A binder at this site has to cover nonpolar side chains on a set of strands, accommodate the charged groups beside them, and fit against a long loop rich in proline and phenylalanine. The target is a bacterial DUF493 domain-containing protein, and the binder is a helical minibinder of 88 residues. All structures and binding effects here are computed, not measured.

Target: MNIDPFPKPFSCKEKPSIQYPCSWTYKVIGLNENALRQAIKTVTGDRNLLITRSHTSSGGKYCSLNVELVVEDDETRLKFYQHLKNHAAVKVVM

Starting binder, the first baseline: SSEEEIDIIADYIVDLYRRDPMEAKSFLMNLYLDEDDLDLLAKIVARYLKKHGVPIKTIDKAIERAKKNGASKEFINFLKEVKNNVAN

This is the structural model for those sequences.
């Protein structure tokens, strides 16, 4: 079997710029789903969100949630990332 | 810790690959395009490849394919760094 974990290479001299406003999805992983949901609410406030469960490995040790919301600019997108990343309930933000 | 974070992400990618290899490849490319810390990403990808049991020669083939297809020098160097992390 040809195990090539990467897509077809492409010439990428510069990363694409993000066109705002746009829908952005964060993946948050942690040990407790309710704590993750509370962390997301604390970070995003009263914004409209779509939160869905996603799969994760390790025999169910970790919970994974997708958080989708509209972000208006780089500052807002990075702010949510940093606040999620720094929250005690969150092990990983992707 | 960085090691725990790397392991969690690598496990996620392994599971994704098992469910849908094309989605896993897209996820990996999006991580590459979005990640500013390529050294950290190389460690994540190396851990994923180790967990998946990918032989080093498969990474060599990916590097040669990238060169043949005109991939950027940065991407080729990233693949070499992944190989170095697998070898460690």
């Amino acid at each position: 079997m040809n195990i090539d974990p990467f897509p077809k290479p492409f010439s990428c001299k510069e990363k694409p710029s993000i066109q705002y406003p746009c829908s952005w999805t964060y993946k948050v992983i942690g040990l407790n789903e309710n704590a993750l949901r509370q962390a997301i609410k604390t970070v995003t406030g009263d914004r409209n969100l779509l939160i869905t469960r996603s799969h994760t490995s390790s025999g169910g040790k970790y919970c994974s949630l997708n958080v989708e919301l509209v972000v208006e600019d780089d500052e807002t997108r990075l702010k949510f990332y940093q606040h999620l990343k720094n929250h005690a309930a969150v092990k990983v933000v992707m | 810790s960085s090691e725990e974070e790397i392991d969690i992400i690598a496990d996620y990618i392994v599971d994704l690959y098992r469910r849908d290899p094309m989605e896993a490849k897209s996820f990996l490319m999006n991580l590459y395009l979005d990640e500013d810390d390529l050294d950290l990403l190389a460690k994540i990808v190396a851990r994923y490849l180790k967990k998946h049991g990918v032989p080093i020669k498969t990474i060599d083939k990916a590097i040669e394919r990238a060169k043949k297809n005109g991939a950027s020098k940065e991407f080729i160097n990233f693949l070499k760094e992944v190989k170095n992390n697998v070898a460690n």

The first variant combines p.Asp15Ile and p.Leu33Met. Binder Asp15 grazes target Thr56 and Ser57, while Leu33 touches target Phe10 and hydrogen-bonds through its backbone to Lys15. Versus the baseline, the pair is predicted to bind far worse. No reliable pose emerges, so contacts cannot explain the loss.

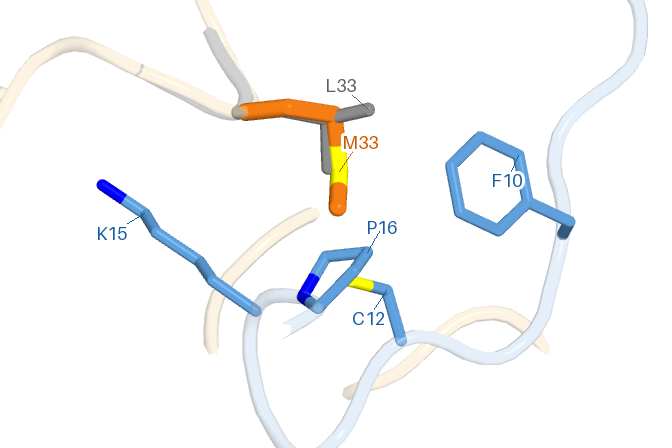
The p.Leu33Met change laid onto the earlier pose, with the old side chain gray, the new one orange, and target Phe10, Cys12, Lys15 and Pro16 blue. Dashes in these pictures mark polar contacts in a single prediction; only those that persist from model to model count as bonds in the text.

Next come p.Ile8Val and p.Tyr32Trp. Binder Ile8 rests against target Ile29, Tyr62 and Val92, and Tyr32 brushes target Lys15. As a result of these changes, predicted affinity is neither gained nor lost. The pose shifts, Val8 loses target Ile29, and Trp32 engages target Lys13, effects that may cancel. The baseline stays.

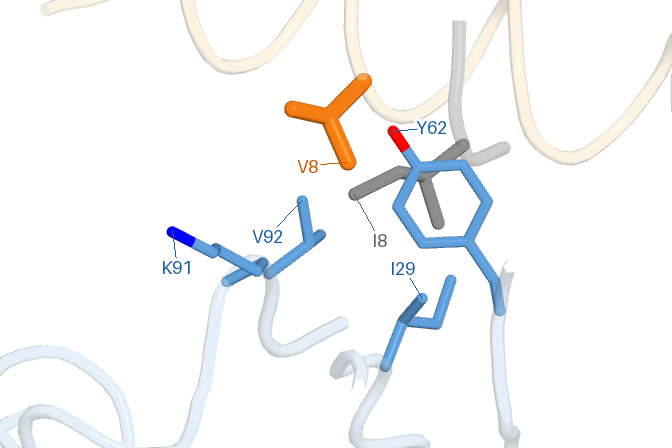
The p.Ile8Val change beside target Ile29, Tyr62, Lys91 and Val92.

Another variant pairs p.Arg19Glu in helix 1 with p.Asp34Arg in helix 2. Binder Arg19 leans on target His55, and Asp34 just reaches target Lys15. As I read the prediction, this is a gain for binding. Glu19 adds a hydrogen bond to His55, while Arg34 lies against target Trp24 and hydrogen-bonds to the Thr25 backbone. Either could account for the gain, and both enter the baseline.

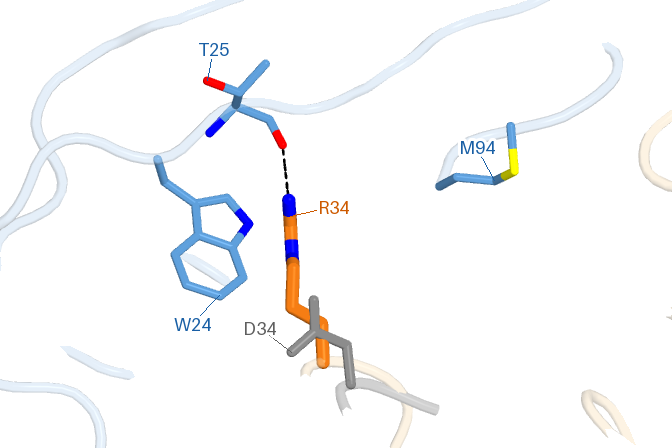
The p.Asp34Arg change beside target Trp24, Thr25 and Met94.

The changes p.Met29Glu and p.Ala62Tyr replace a helix 2 methionine touching target Pro7 and Phe10 and a helix 4 alanine touching target Phe6. If both are made, binding is expected to be comparable. Glu29 keeps only Phe10, and the new tyrosine meets target Asp4 and Pro5, apparently an even trade. Neither is kept.

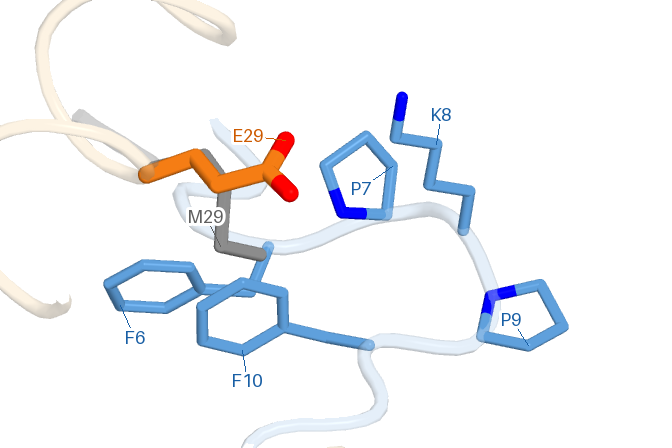
The p.Met29Glu change along target Phe6 through Phe10.

In helix 2, p.Lys25Ala removes a lysine that hydrogen-bonds to the target's Asp4 backbone and touches its Pro5 and Phe6. Modelled binding after this change remains comparable. Ala25 contacts target Pro7 instead, suggesting that the lysine brings little net benefit. The baseline is unchanged.

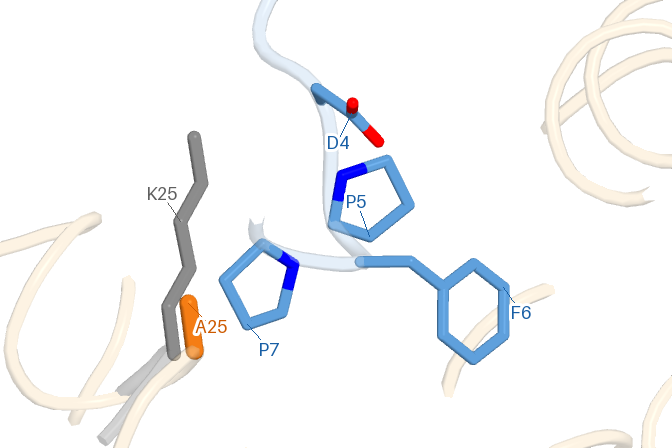
The p.Lys25Ala change along target Asp4 through Pro7.

The change p.Lys25Gly replaces the same lysine, still set against target Asp4, Pro5 and Phe6. For predicted binding, it is beneficial. Gly25 only skims target Pro7 and Lys8, but binder Tyr17 now reaches target Asp4, Pro5 and Pro7, although binder Arg65 loses its salt bridge to Asp4. Since alanine gives no gain, the extra room or backbone freedom of glycine may let the target loop settle differently. Gly25 joins the baseline.

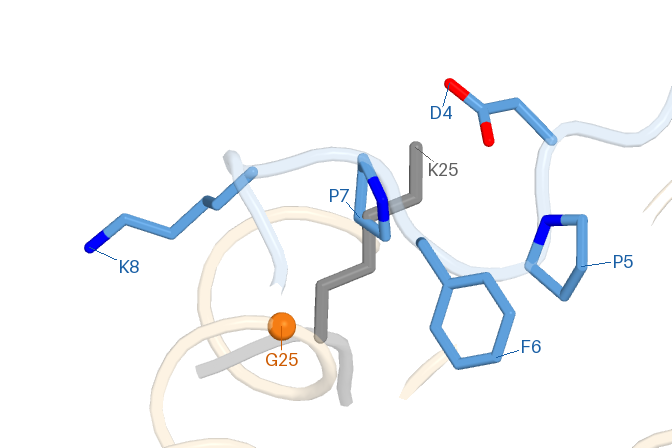
The p.Lys25Gly change along target Asp4 through Lys8.

In helix 1, p.Tyr12Phe takes the hydroxyl from a residue that hydrogen-bonds to target Lys27 and also touches Ile29, His55, Ser57 and Met94. Versus the baseline, this variant is predicted to bind worse. Phe12 loses the hydrogen bond along with the Ser57 and Met94 contacts, so the hydroxyl probably helps position the ring.

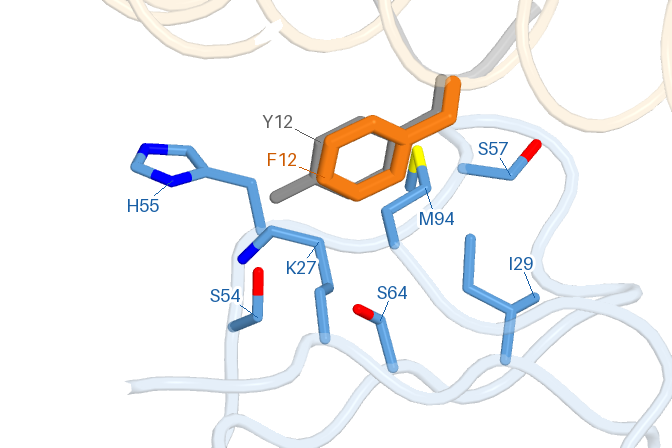
The p.Tyr12Phe change among target Lys27, Ile29, His55, Ser57 and Met94.

One turn away, p.Ile9Ala trims a side chain lying on target Val92 and Met94. As a result, computed affinity is gained. Ala9 retains only Met94, while binder Asp36 gains a salt bridge with target Arg77 and contact with Leu78. A smaller residue may let the binder seat more comfortably. Ala9 is carried forward.

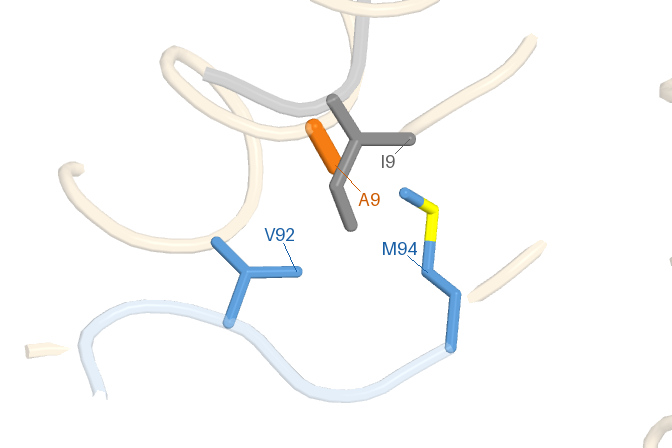
The p.Ile9Ala change facing target Val92 and Met94.

The pair p.Glu5Arg and p.Arg34Glu reverses two charges. Binder Glu5 forms a salt bridge with target Lys85, and Arg34 engages target Trp24 and Thr25. The way I see it, this is a large predicted loss for binding. In a shifted pose, Arg5 touches target Lys91 and Glu34 pairs with target Lys15 and Arg77, but binder Tyr12 loses its hydrogen bond to target Lys27. The new salt bridges seem a poor substitute, though neither change can be blamed alone.

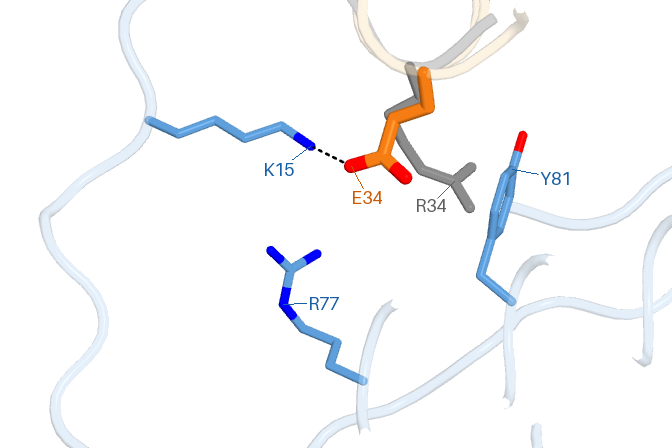
The p.Arg34Glu change near target Lys15, Arg77 and Tyr81, with the old binder laid onto the new pose.

Next are p.Leu33Ala and p.Phe75Trp. Binder Leu33 lightly contacts target Cys12, Lys15 and Pro16, while Phe75, in helix 5, covers target Phe10, Ser11 and Cys12. If both changes are made, binding is expected to be poorer. Ala33 sits against Pro16, Trp75 keeps only Phe10, and binder Tyr17 loses target Asp4 and Pro7. The larger ring may displace the loop, but its effect is not isolated.

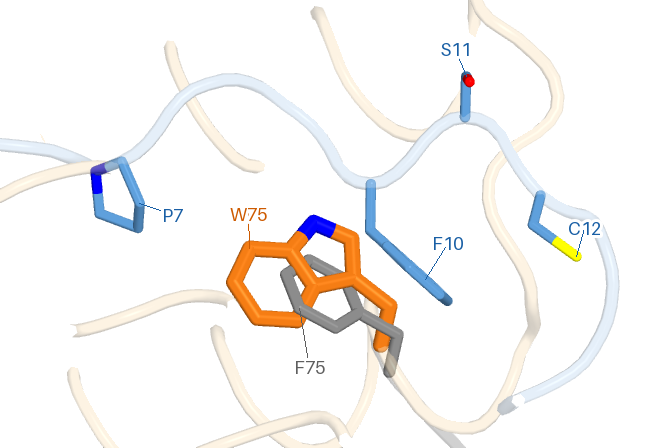
The p.Phe75Trp change beside target Pro7, Phe10, Ser11 and Cys12.

The change p.Ile8Tyr enlarges a helix 1 residue nestled against target Tyr62, Lys91 and Val92. Modelled binding deteriorates. Tyr8 keeps those partners and adds target Leu31 and Lys61, yet the binder loses contacts elsewhere with target Pro5, Phe10 and Leu78. The bulk may unsettle the wider interface.

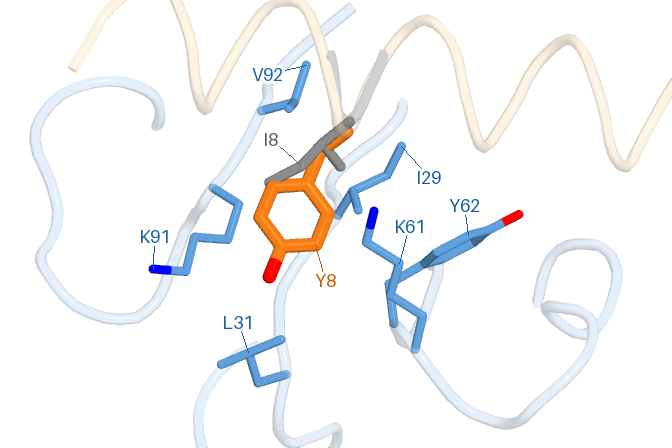
The p.Ile8Tyr change among target Leu31, Lys61, Tyr62, Lys91 and Val92.

Another variant carries p.Glu4Met and p.Ile59Leu. Binder Glu4 forms a salt bridge with target Lys91, whereas Ile59, in helix 4, makes no lasting target contact. For predicted binding, the pair is harmful. Neither new residue holds the target. The lost salt bridge is a plausible cause, although Leu59 could act through the binder's own packing.

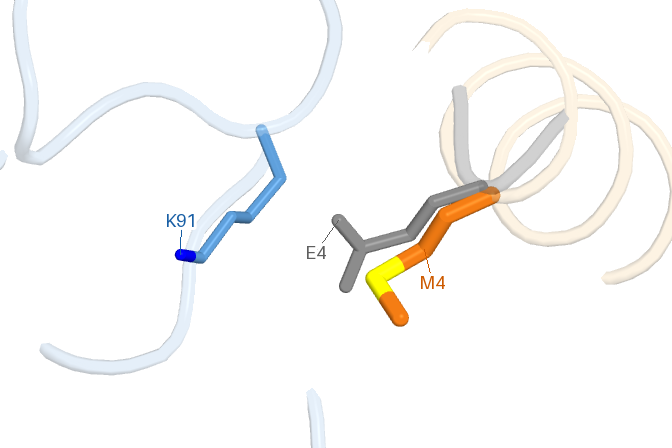
The p.Glu4Met change near target Lys91.

The change p.Arg34Lys replaces the arginine that meets target Trp24 and the Thr25 backbone. Versus the baseline, it is predicted to bind about equally well. Lys34 reproduces both interactions, suggesting that either long, positive side chain serves. Arg34 stays.

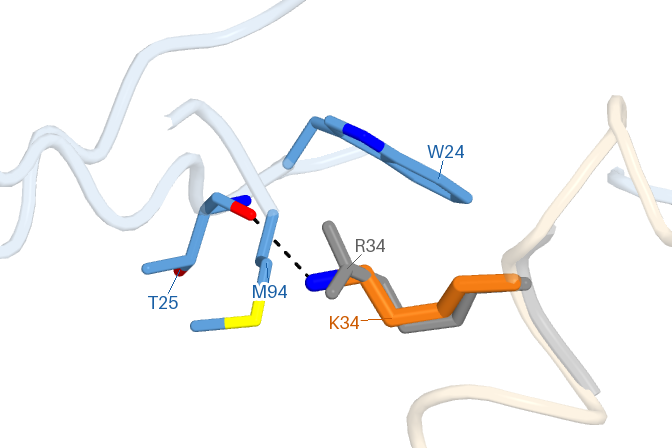
The p.Arg34Lys change beside target Trp24, Thr25 and Met94.

In helix 1, p.Asp15Asn neutralizes a residue that touches target His55 and Ser57 and makes backbone-mediated hydrogen bonds with His55 and Ser58. As a result, computed affinity is essentially unchanged. Asn15 rests against Ser57 and Ser58 without those bonds, so neither they nor the charge appear essential. Asp15 stays.

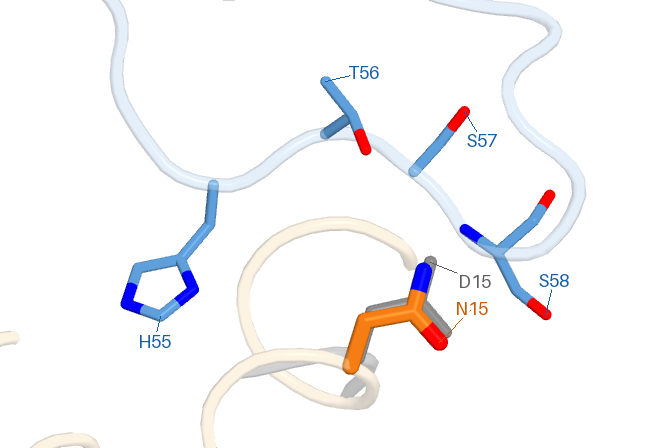
The p.Asp15Asn change along target His55 through Ser58.

The changes p.Leu40Val and p.Ala71Leu alter a helix 3 leucine grazing target Tyr81 and Lys85 and a loop alanine grazing target Ser11, Cys12 and Lys13. I read the prediction as a large loss for binding. Val40 has no stable target contact, Leu71 touches Ser11, and binder Met22 and Leu28 lose target Pro7 and Phe6, respectively. Crowding of the target loop or a less stable helix 3 could be responsible.

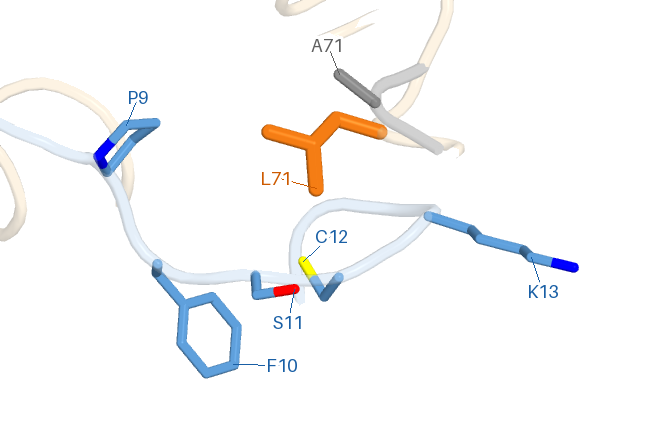
The p.Ala71Leu change along target Pro9 through Lys13.

The change p.Tyr12Leu replaces the tyrosine that bonds to target Lys27 and spans Ile29, His55, Ser57 and Met94. If it is made, binding is expected to be far poorer. Leu12 still touches Lys27, Ile29 and Met94 but loses the hydrogen bond, His55 and Ser57. Given the milder loss with phenylalanine, both ring and hydroxyl probably contribute.

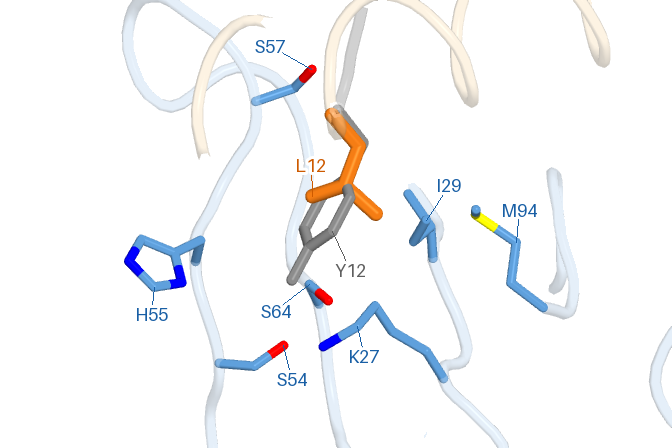
The p.Tyr12Leu change among target Lys27, Ile29, His55, Ser57 and Met94.

In helix 1, p.Glu5Asp shortens the acid paired with target Lys85. Predicted binding deteriorates sharply. Asp5 pairs with target Lys91 instead, and some distant contacts with target Pro7 and Ser11 disappear. Because the charge is preserved, reach seems to matter here.

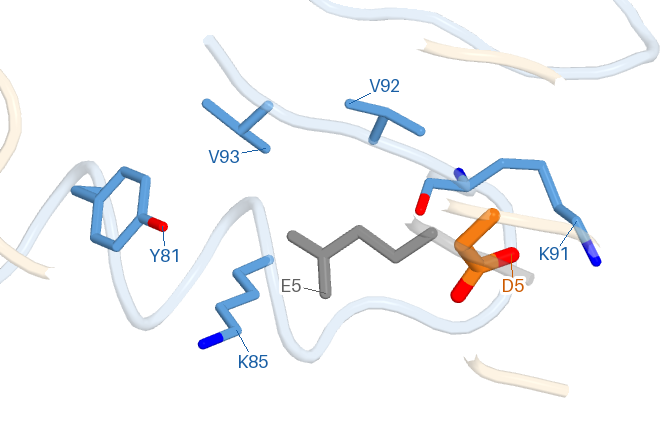
The p.Glu5Asp change near target Tyr81, Lys85 and Lys91.

The best design overall carries p.Ile9Ala, p.Arg19Glu, p.Lys25Gly and p.Asp34Arg. It is predicted to bind far better than the start, with a confidently modelled interface.

Final binder: SSEEEIDIAADYIVDLYREDPMEAGSFLMNLYLREDDLDLLAKIVARYLKKHGVPIKTIDKAIERAKKNGASKEFINFLKEVKNNVAN

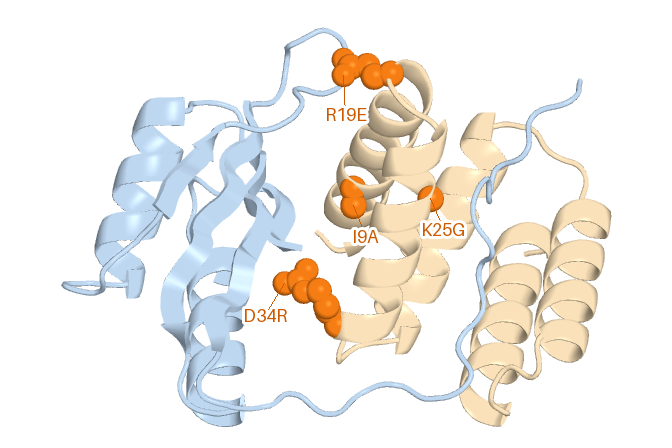
The whole final complex, with the target pale blue, the binder pale orange, and side chains that differ from the start as orange spheres.

The predictions favor a binder whose first helix lies across the target's strands. That helix wants tyrosine at position 12 to bond with target Lys27, glutamate at 5 to reach target Lys85, and probably an acid at 4 for target Lys91. A modest aliphatic residue suits position 8, and alanine suits 9. Glutamate at 19, facing target His55, is favored together with arginine or lysine at 34, facing target Trp24 and Thr25.

Along the target's proline-rich loop, the models favor glycine at binder position 25, with binder Tyr17 and Phe75 supplying aromatic contacts. They disfavor replacing Tyr12 with phenylalanine or leucine, shortening Glu5, placing tyrosine at 8, and reversing the charges at 5 and 34 together. Added bulk at 71 or 75 is also suspect, though only from paired changes.